# Design review: a minibinder for a LAGLIDADG homing endonuclease domain protein

This site asks a binder to cover exposed aromatic and aliphatic side chains while also accommodating the arginines, lysine and glutamines that lie among them. Burying the nonpolar groups is generally favorable, but a polar group that loses its water needs a new partner. The surface is mostly helical and belongs to a homing endonuclease LAGLIDADG domain-containing protein from a marine sediment metagenome.

Target sequence: MINTIDMAWLGGLLEGEGWFILKEEKYPTIGINMTAEDTINKVSDMWDRRVYHRRSQWMTVISGAYAIQWMFMLYPFLGECRQKRIREIIKFWREHTYSHASPGIHGMATCHPDRKVHSLGLCRPCYNAQRYIKRRLLRKVG

Starting minibinder, 92 residues: MIEEFIENLFSDEAVEKLKNASVDELMEYIGQVNLLALKYGADKYPEAANAKEFLYAYVEGKGDSEEVGGFKTIEEAIKFLRDFFKKKAKAE

Predicted complex (target, then binder):
Amino acid sequence: MINTIDMAWLGGLLEGEGWFILKEEKYPTIGINMTAEDTINKVSDMWDRRVYHRRSQWMTVISGAYAIQWMFMLYPFLGECRQKRIREIIKFWREHTYSHASPGIHGMATCHPDRKVHSLGLCRPCYNAQRYIKRRLLRKVG
Amino acid sequence: MIEEFIENLFSDEAVEKLKNASVDELMEYIGQVNLLALKYGADKYPEAANAKEFLYAYVEGKGDSEEVGGFKTIEEAIKFLRDFFKKKAKAE
């Protein structure tokens, strides 16, 4: 399915017009906005994701593990700045998804293996507690 | 030239370095593997694509803890890729 020429084309496009982020500090995300509908439709077809249209802007986006797989594939086609961003995202992903082998890797929290994972490998109560503490620390430094 | 690059990239010494590599080093390695895969069309071959999938999973932190794509260890995946690319380079 992956076309070599299309991969190089997408890498060049994303270098200029794309964004690589941790959405909400937890979701690996690749996205792109352009006024050119045909270009966004091509990316949308490659990613098998819908297109969003607001005013004159067209957008398509991928997130989570799917975005991580695309970051691996795109990496050698990107400049150093995007590569550094990807490395930071992969470091986060490694620490919060599979970096600590767990009996309940899929669906189960590392803090409480009998609970479903909510975010960052944590169950909902532990995630909320960590987020509350982080907010307090940031305001004190801030 | 290219055969020496392949031999060094997938050498036993390279495997040992990968086991202690930082994410930064692992991503540079993955980049080099991806360029060879593009050069020789490795994704057209299910076993080569599976070996790449193992490498991605390894970098994601799964390590040797679970079988991915039919490979149990990084040594197995790297040995397969070495043999695969060496054959492709000779046929070229």
């Amino acid at each position: 399915m992956i076309n070599t020429i299309d991969m190089a084309w997408l890498g060049g496009l994303l270098e200029g017009e794309g964004w690589f982020i941790l959405k909400e500090e937890k979701y690996p995300t690749i996205g792109i906005n352009m006024t050119a509908e045909d270009t966004i439709n091509k990316v949308s077809d490659m990613w098998d994701r819908r297109v969003y249209h607001r005013r004159s802007q067209w957008m398509t986006v991928i997130s989570g593990a799917y975005a991580i797989q695309w970051m691996f594939m795109l990496y050698p086609f990107l400049g150093e700045c995007r590569q550094k961003r990807i490395r930071e995202i992969i470091k986060f992903w490694r620490e919060h998804t599979y970096s600590h082998a767990s009996p309940g890797i899929h669906g189960m929290a590392t803090c409480h293996p009998d609970r479903k994972v909510h975010s960052l490998g944590l169950c909902r109560p532990c995630y909320n507690a960590q987020r509350y503490i982080k907010r307090r620390l940031l305001r004190k430094v801030g | 030239m290219i055969e020496e690059f392949i031999e060094n990239l997938f050498s036993d010494e390279a495997v040992e370095k990968l086991k202690n590599a930082s994410v930064d080093e692992l991503m540079e390695y993955i980049g080099q593997v991806n360029l060879l895969a593009l050069k020789y069309g490795a994704d057209k071959y299910p076993e080569a694509a599976n070996a790449k999938e193992f490498l991605y999973a390894y970098v994601e932190g799964k390590g040797d803890s679970e079988e991915v794509g039919g490979f149990k260890t990084i040594e197995e995946a790297i040995k397969f890729l070495r043999d695969f690319f060496k054959k492709k380079a000779k046929a070229e």

All structures and effects on binding described here are inferred by computation, not observed in experiments.

In the starting model, binder helix 3 runs from the target's Arg87 and Lys91, past Tyr75 and Pro76, to Thr4 and Phe77. Binder helix 4 lies over the target's Phe72 and reaches its Ile68, Gln69, Trp93 and Arg94. Each variant is made from the best design so far, called the template, and is compared with it.

## Helix 4 and the far end of helix 3

L38K+E60L gives a predicted loss. On helix 3, Leu38 rests against the target's Thr4 and Phe77, whereas lysine keeps Thr4, leaves Phe77 and hydrogen bonds to the backbone of target Ile2. On helix 4, Leu60 preserves the packing of Glu60 against the target's Ile68, Phe72 and Trp93, but cannot make its hydrogen bonds to Gln69 and Trp93. The binder shifts, taking Val23 off target Ile90 and Tyr56 off target Met73. Either mutation could be responsible, and neither is kept.

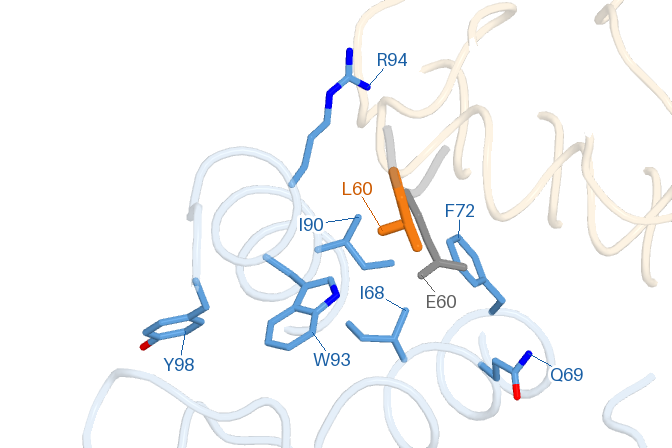
E60L among target residues including Ile68, Gln69, Phe72 and Trp93, with the old side chain in gray, the new one in orange and the target's residues in blue. The close-ups each come from a single predicted structure, whose polar contacts are dashed; only those that persist from model to model count as bonds in the text.

E53Q+V59A, both on helix 4, is favored by the calculation. Glu53 has no stable partner, while the neutral Gln53 hydrogen bonds to target Gln69. Alanine at 59 does what valine does, touching target Phe72 and keeping a backbone hydrogen bond to target Arg94. Binder Tyr56 also gains contact with target Gln69. A better fit around that glutamine is a plausible cause, although the mutations are not tested separately. Both enter the template.

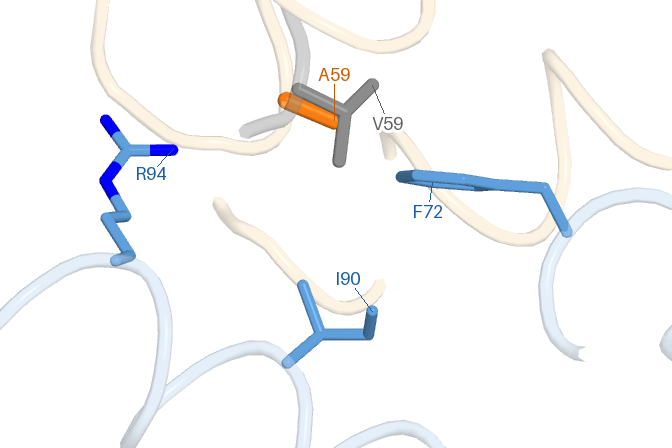
V59A beside the target's Phe72, Ile90 and Arg94.

## The binder's loops

D43L brings a large predicted loss. Asp43, in the loop between helices 3 and 4, lies against target Met1. With leucine there, the binder cannot be placed reliably on the target, so there are no new contacts to interpret. Aspartate often stabilizes turns, and it may matter here for the shape of the loop.

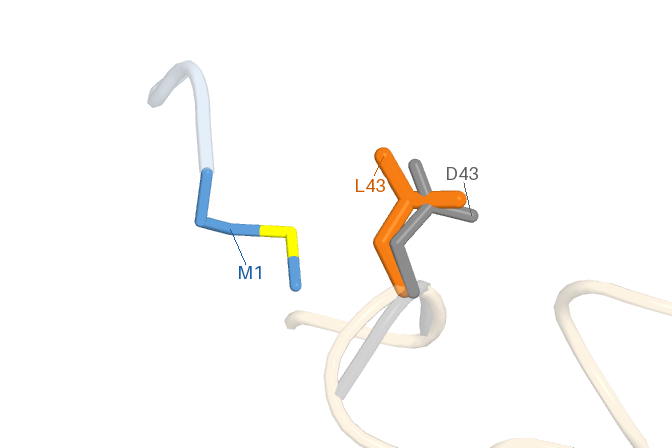
D43L near target Met1, with the variant superimposed on the template's pose.

T73S leaves the prediction essentially unchanged. Neither threonine nor serine at this binder loop position makes a lasting contact with the target, which is consistent with one methyl group mattering little. The template keeps Thr73.

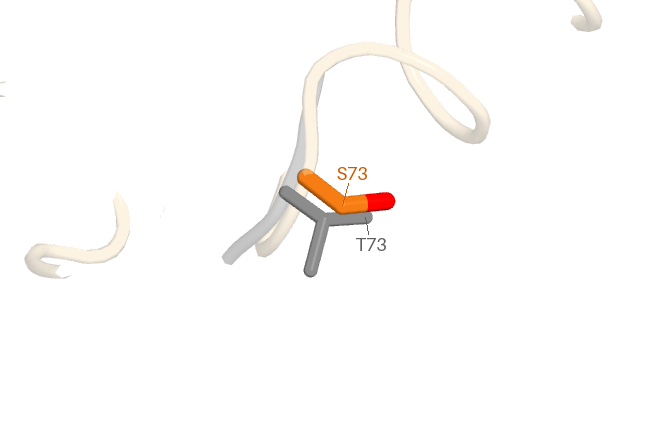
T73S, with no target residue near enough to be drawn.

## Around the target's Tyr75 and Phe72

The calculation strongly disfavors E28F. On helix 3, Glu28 packs against and hydrogen bonds to target Tyr75, and forms a salt bridge with target Arg87. Phenylalanine can supply neither polar interaction, and it ends up on target Pro76 in a different binding arrangement. Despite its aromatic neighbor, this position appears to suit a carboxylate.

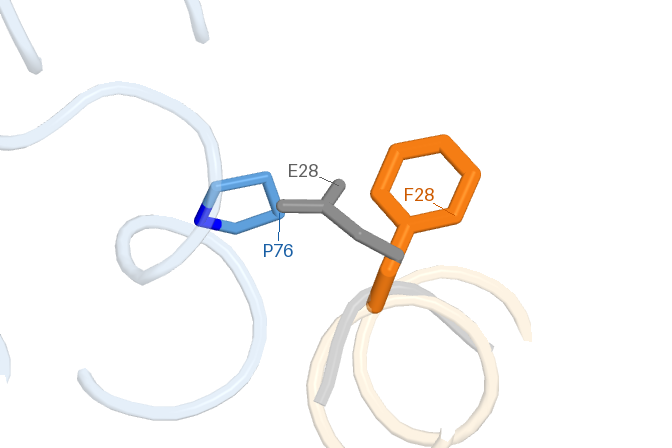
E28F next to target Pro76, with the old binder superimposed on the new pose.

Y56S produces a large predicted loss as well. Tyr56 on helix 4 spans the target's Gln69 and Phe72, while serine reaches only Phe72. As the binder shifts, Gln53 loses its hydrogen bond to target Gln69, Met27 leaves target Ile90, and Glu28 stops packing against target Tyr75. The ring probably helps set the position of both helices.

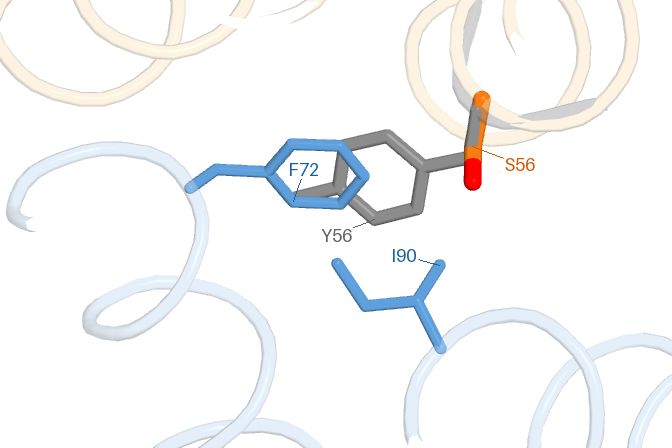
Y56S with the target's Phe72 and Ile90, the old binder overlaid on the new pose.

Y56I+K62L is heavily disfavored by the calculation. In the template, Tyr56 covers the target's Gln69 and Phe72, and the loop residue Lys62 leans on target Tyr98. The variant yields no dependable model of the complex. Branched isoleucine may be a poor substitute for a flat ring, but the loop mutation could contribute too.

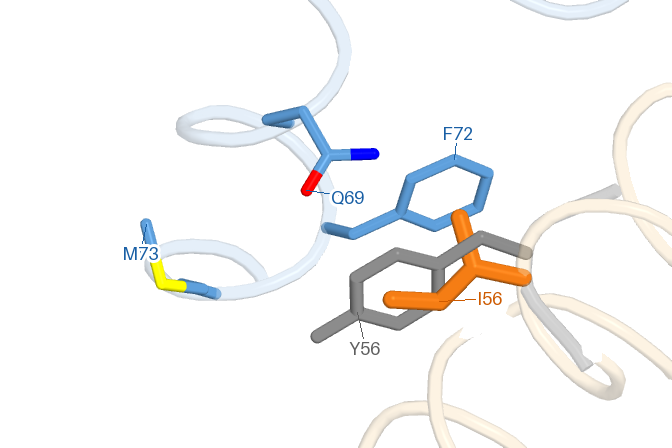
Y56I near the target's Gln69, Phe72 and Met73, with the variant placed in the template's pose.

## The target's N terminus and basic patch

For D43H, the predicted loss is large. Histidine touches target Met1 just as the loop's aspartate does, so the contacts do not explain the result. Taken with D43L, it suggests that the charge or backbone preferences of aspartate matter more than the contact itself.

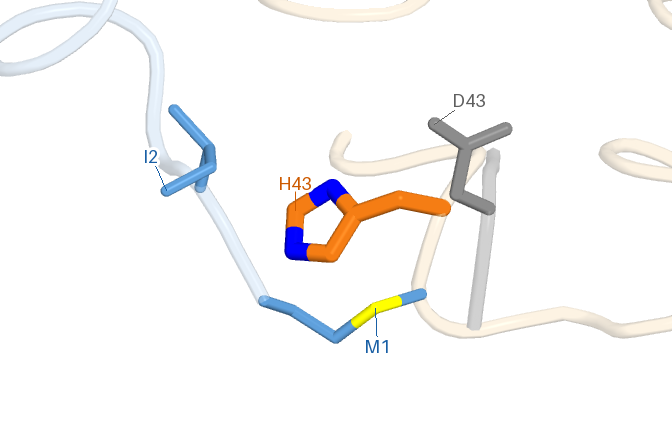
D43H beside the target's Met1 and Ile2.

D24W comes out as a large predicted loss. Asp24, early in helix 3, forms salt bridges with the target's Arg87 and Lys91. Tryptophan still lies against that arginine, but the charge pairing disappears and the binder moves. Extra nonpolar surface apparently cannot replace an acid facing this basic patch.

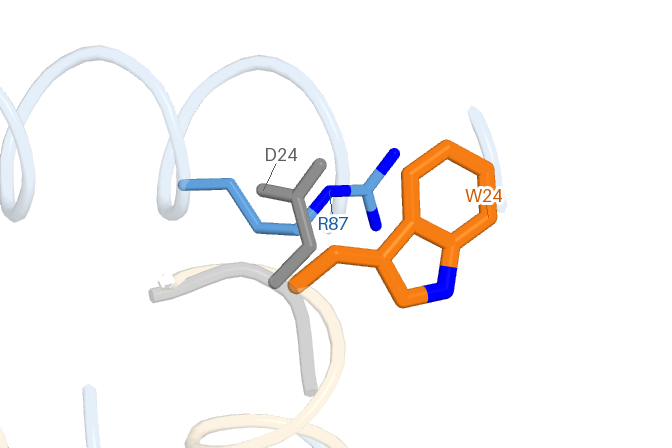
D24W against target Arg87, with the old binder superimposed on the new pose.

## Helix 3 and its neighbors on helix 4

I30G+Q53M is strongly disfavored by the calculation. Ile30 on helix 3 packs against target Phe72, which glycine only grazes. On helix 4, Met53 gives up the glutamine's hydrogen bond to target Gln69 and meets target Trp93 instead, with the binder docked differently. Lost packing, glycine's tendency to loosen a helix and the missing hydrogen bond are all possible causes.

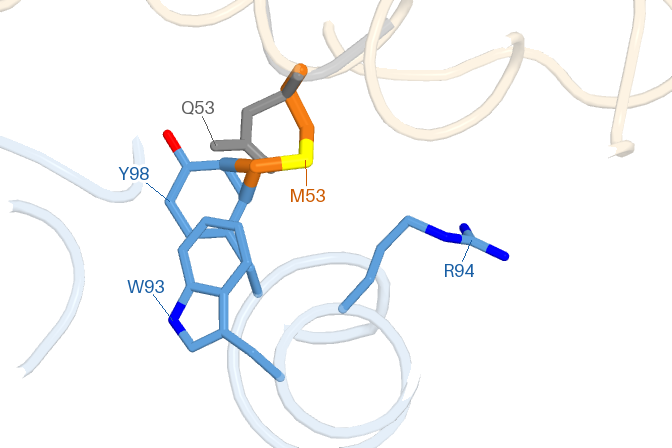
Q53M with the target's Trp93, Arg94 and Tyr98, the old binder overlaid on the new pose.

With V23D+M27L, both on helix 3, comes a large predicted loss. Val23 sits against the target's Ile90, Lys91 and Arg94, and Met27 reaches among its Phe72, Tyr75, Arg87 and Ile90. The variant has no trustworthy placement. Aspartate may be unsuited to a nonpolar packing role even with basic residues close by, and leucine may lack methionine's reach, but the two effects cannot be separated.

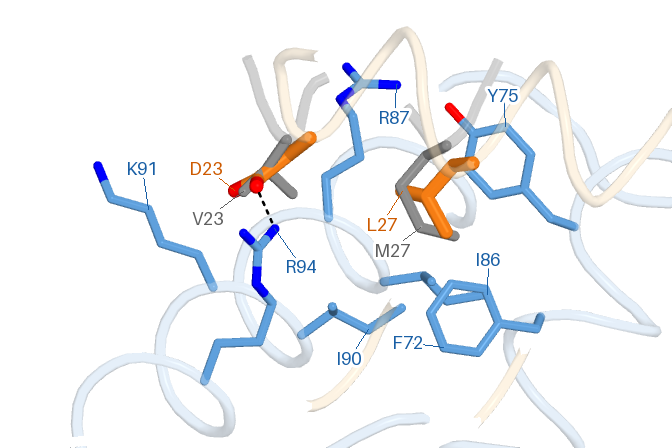
V23D+M27L among target residues including Phe72, Tyr75, Arg87, Ile90 and Lys91.

E28D+I30S, also on helix 3, is disfavored by the calculation. The shorter Asp28 keeps the hydrogen bond to target Tyr75, but loses the packing on that ring and the salt bridge to target Arg87. Ser30, like isoleucine, touches target Phe72. Elsewhere, the hydrogen bond from binder Asn34 moves from the backbone of target Phe72 to that of Met73, Glu60 gains one to target Tyr98, and Tyr56 leaves target Gln69. Partial retention of the original contacts may be why this predicted loss is milder than that of E28F.

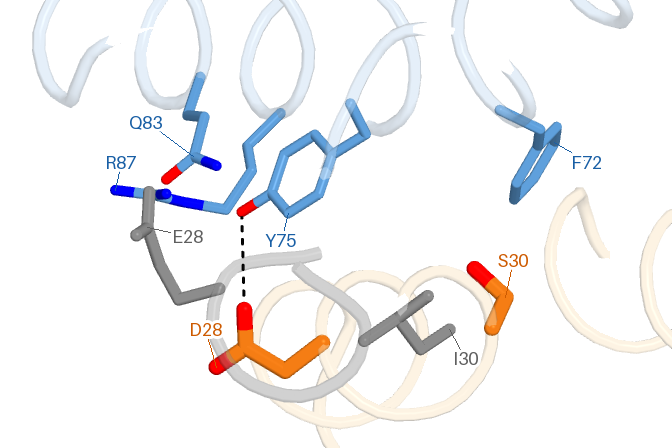
E28D+I30S with the target's Phe72, Tyr75, Gln83 and Arg87.

L26D+E28G leads to a steep predicted loss. Leu26 only brushes target Arg94, whereas Glu28 engages the target's Tyr75 and Arg87. No reliable complex emerges for the variant. Removing the glutamate side chain is a likely cost, given the other results at 28, and both new residues may also destabilize helix 3.

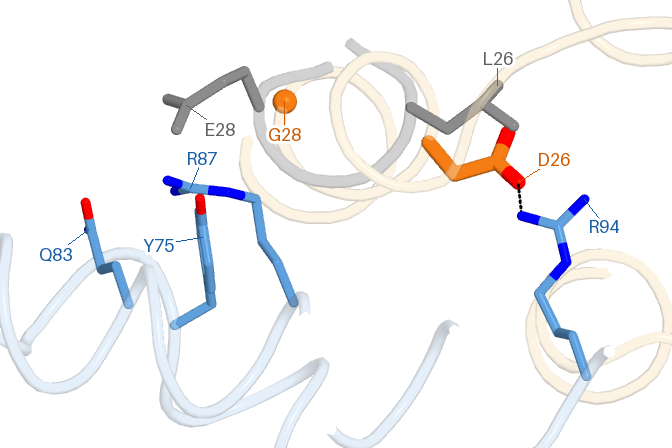
L26D+E28G near the target's Tyr75, Gln83, Arg87 and Arg94.

The calculation disfavors M27W+Y58W by a wide margin. Trp27 retains methionine's target partners, Phe72, Tyr75, Arg87 and Ile90, and adds Ile86, but the binder adopts a different orientation. On helix 4, the glancing contact of Tyr58 with target Arg94 gives way to no persistent contact. The indole at 27 may be too bulky for the original fit, though Trp58 could share the blame.

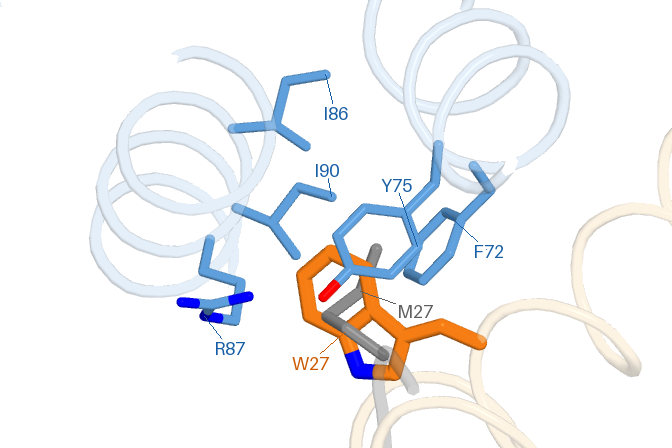
M27W among the target's Phe72, Tyr75, Ile86, Arg87 and Ile90.

## Helix 4 and the outlying helix 1

E60F results in a large predicted loss. Glu60 lies along the target's Ile68, Phe72, Trp93 and Tyr98 and hydrogen bonds to that tryptophan. Phe60 instead contacts the target's Phe72 and Ile90, with a backbone hydrogen bond to its Arg94. The accompanying shift reaches helix 3: Asn34 gains contact with target Met73, but Val23 leaves target Arg94, Met27 leaves target Arg87, and Glu28 loses its hydrogen bond to target Tyr75. A rigid ring seems not to fit where the slender glutamate does.

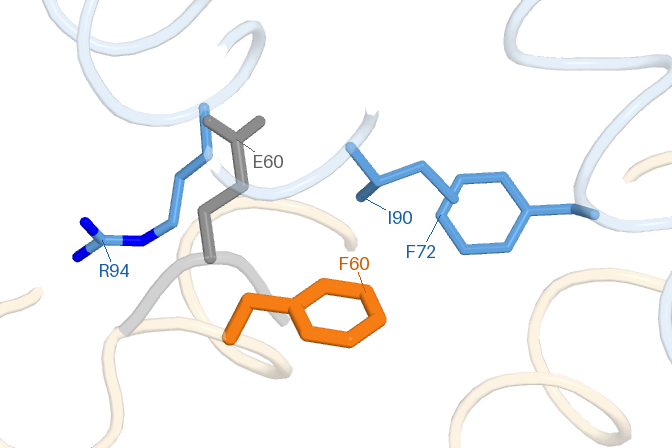
E60F with the target's Phe72, Ile90 and Arg94, the old binder superimposed on the new pose.

Y56L is sharply disfavored by the calculation. It removes the ring that covers the target's Gln69 and Phe72, and the binder's position becomes uncertain. Because this mutation stands alone, it suggests that hydrophobicity is not enough at 56. The serine, isoleucine and leucine results all fit a need for tyrosine's size and flat shape.

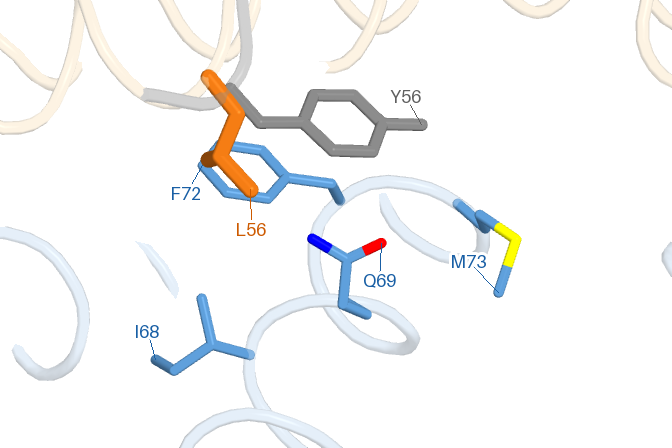
Y56L near the target's Ile68, Gln69, Phe72 and Met73, with the variant overlaid on the template's pose.

I2M gives a predicted gain and joins the template. Neither isoleucine nor methionine at this position in binder helix 1 holds a contact with the target, so the interface offers no explanation. An effect on the binder's own fold is possible.

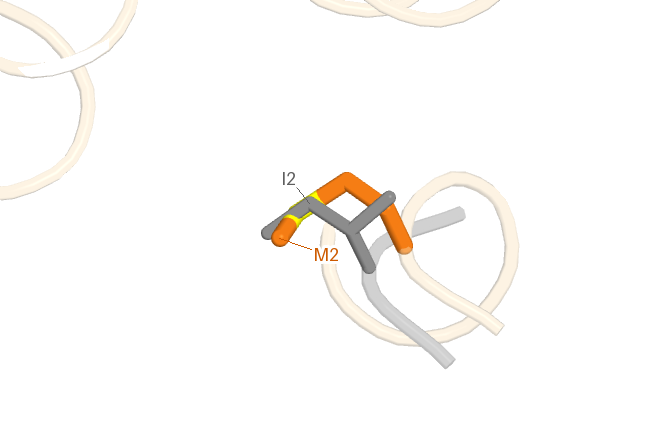
I2M, with the old binder superimposed on the new pose and no target residue close enough to show.

A59K incurs a large predicted loss. Ala59 on helix 4 touches target Phe72 and makes a backbone hydrogen bond to target Arg94. Lysine holds no stable target contact, and the binder docks another way. Since valine and alanine both support these interactions, the likely problem is a long, positive side chain in a close-packed spot beside an arginine.

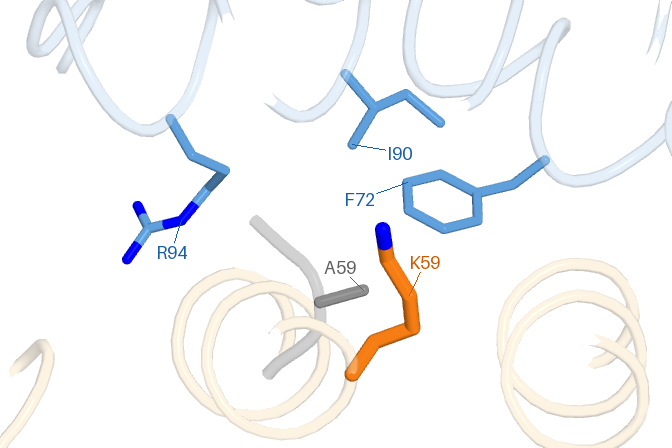
A59K beside the target's Phe72, Ile90 and Arg94.

E60M is favored by the calculation and is carried forward. Methionine keeps glutamate's packing against the target's Ile68, Phe72 and Trp93 while giving up the hydrogen bond to the tryptophan. Binder Asp43 picks up contact with target Met1 again, while Val23 leaves target Ile90 and Lys62 leaves target Tyr98. A flexible, unbranched side chain plausibly fills this space without the cost of burying a charge or fitting a ring. Leucine reaches the same partners, but its predicted loss cannot be separated from L38K.

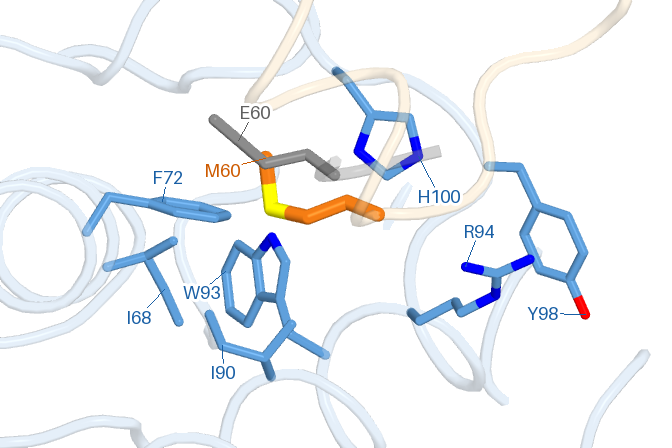
E60M among target residues including Ile68, Phe72, Trp93 and Tyr98.

## The interface as a whole

The best design is I2M+E53Q+V59A+E60M. It shows a large predicted gain over the start, and its interface is modelled with confidence.

Final sequence: MMEEFIENLFSDEAVEKLKNASVDELMEYIGQVNLLALKYGADKYPEAANAKQFLYAYAMGKGDSEEVGGFKTIEEAIKFLRDFFKKKAKAE

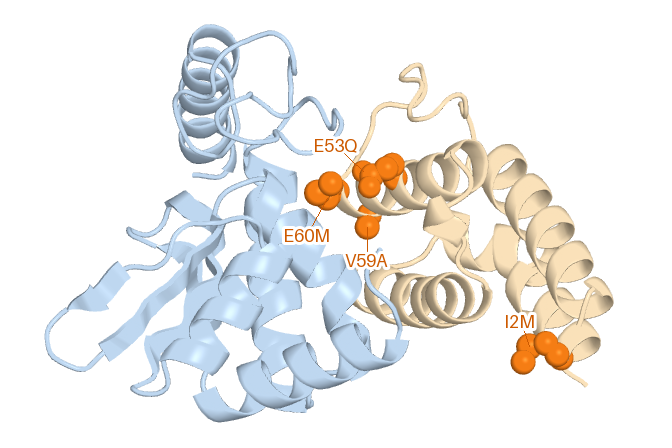
The whole final complex, with the target in pale blue, the binder in pale orange and the side chains that differ from the start as orange spheres.

The predictions favor a binder that surrounds target Phe72 with closely fitted, largely nonpolar side chains: methionine at 27, isoleucine at 30, tyrosine at 56, a small residue at 59 and methionine at 60. Single mutations support the choices at 56, 59 and 60, while those at 27 and 30 rest on paired mutations. Binder Val23 extends this surface toward the target's Lys91 and Arg94, and Leu35 and Leu38 extend it toward target Phe77.

Around that core, the predictions favor polar residues. Binder Asp24 pairs with the target's Arg87 and Lys91, Asn34 bonds to the backbone of target Phe72, and Gln53 bonds to target Gln69. Glu28 engages target Tyr75, although its salt bridge is absent from the final model. The binder's Asp43 and Met2 are also preferred, for reasons the contacts do not reveal.

The calculation disfavors aromatic rings at binder positions 24, 28 and 60, serine or an aliphatic residue at 56, lysine at 59, and leucine or histidine at 43. On the weaker evidence of paired mutations, it also argues against glycine within helix 3, tryptophan at 27, and aspartate in place of the nonpolar residues at 23 and 26.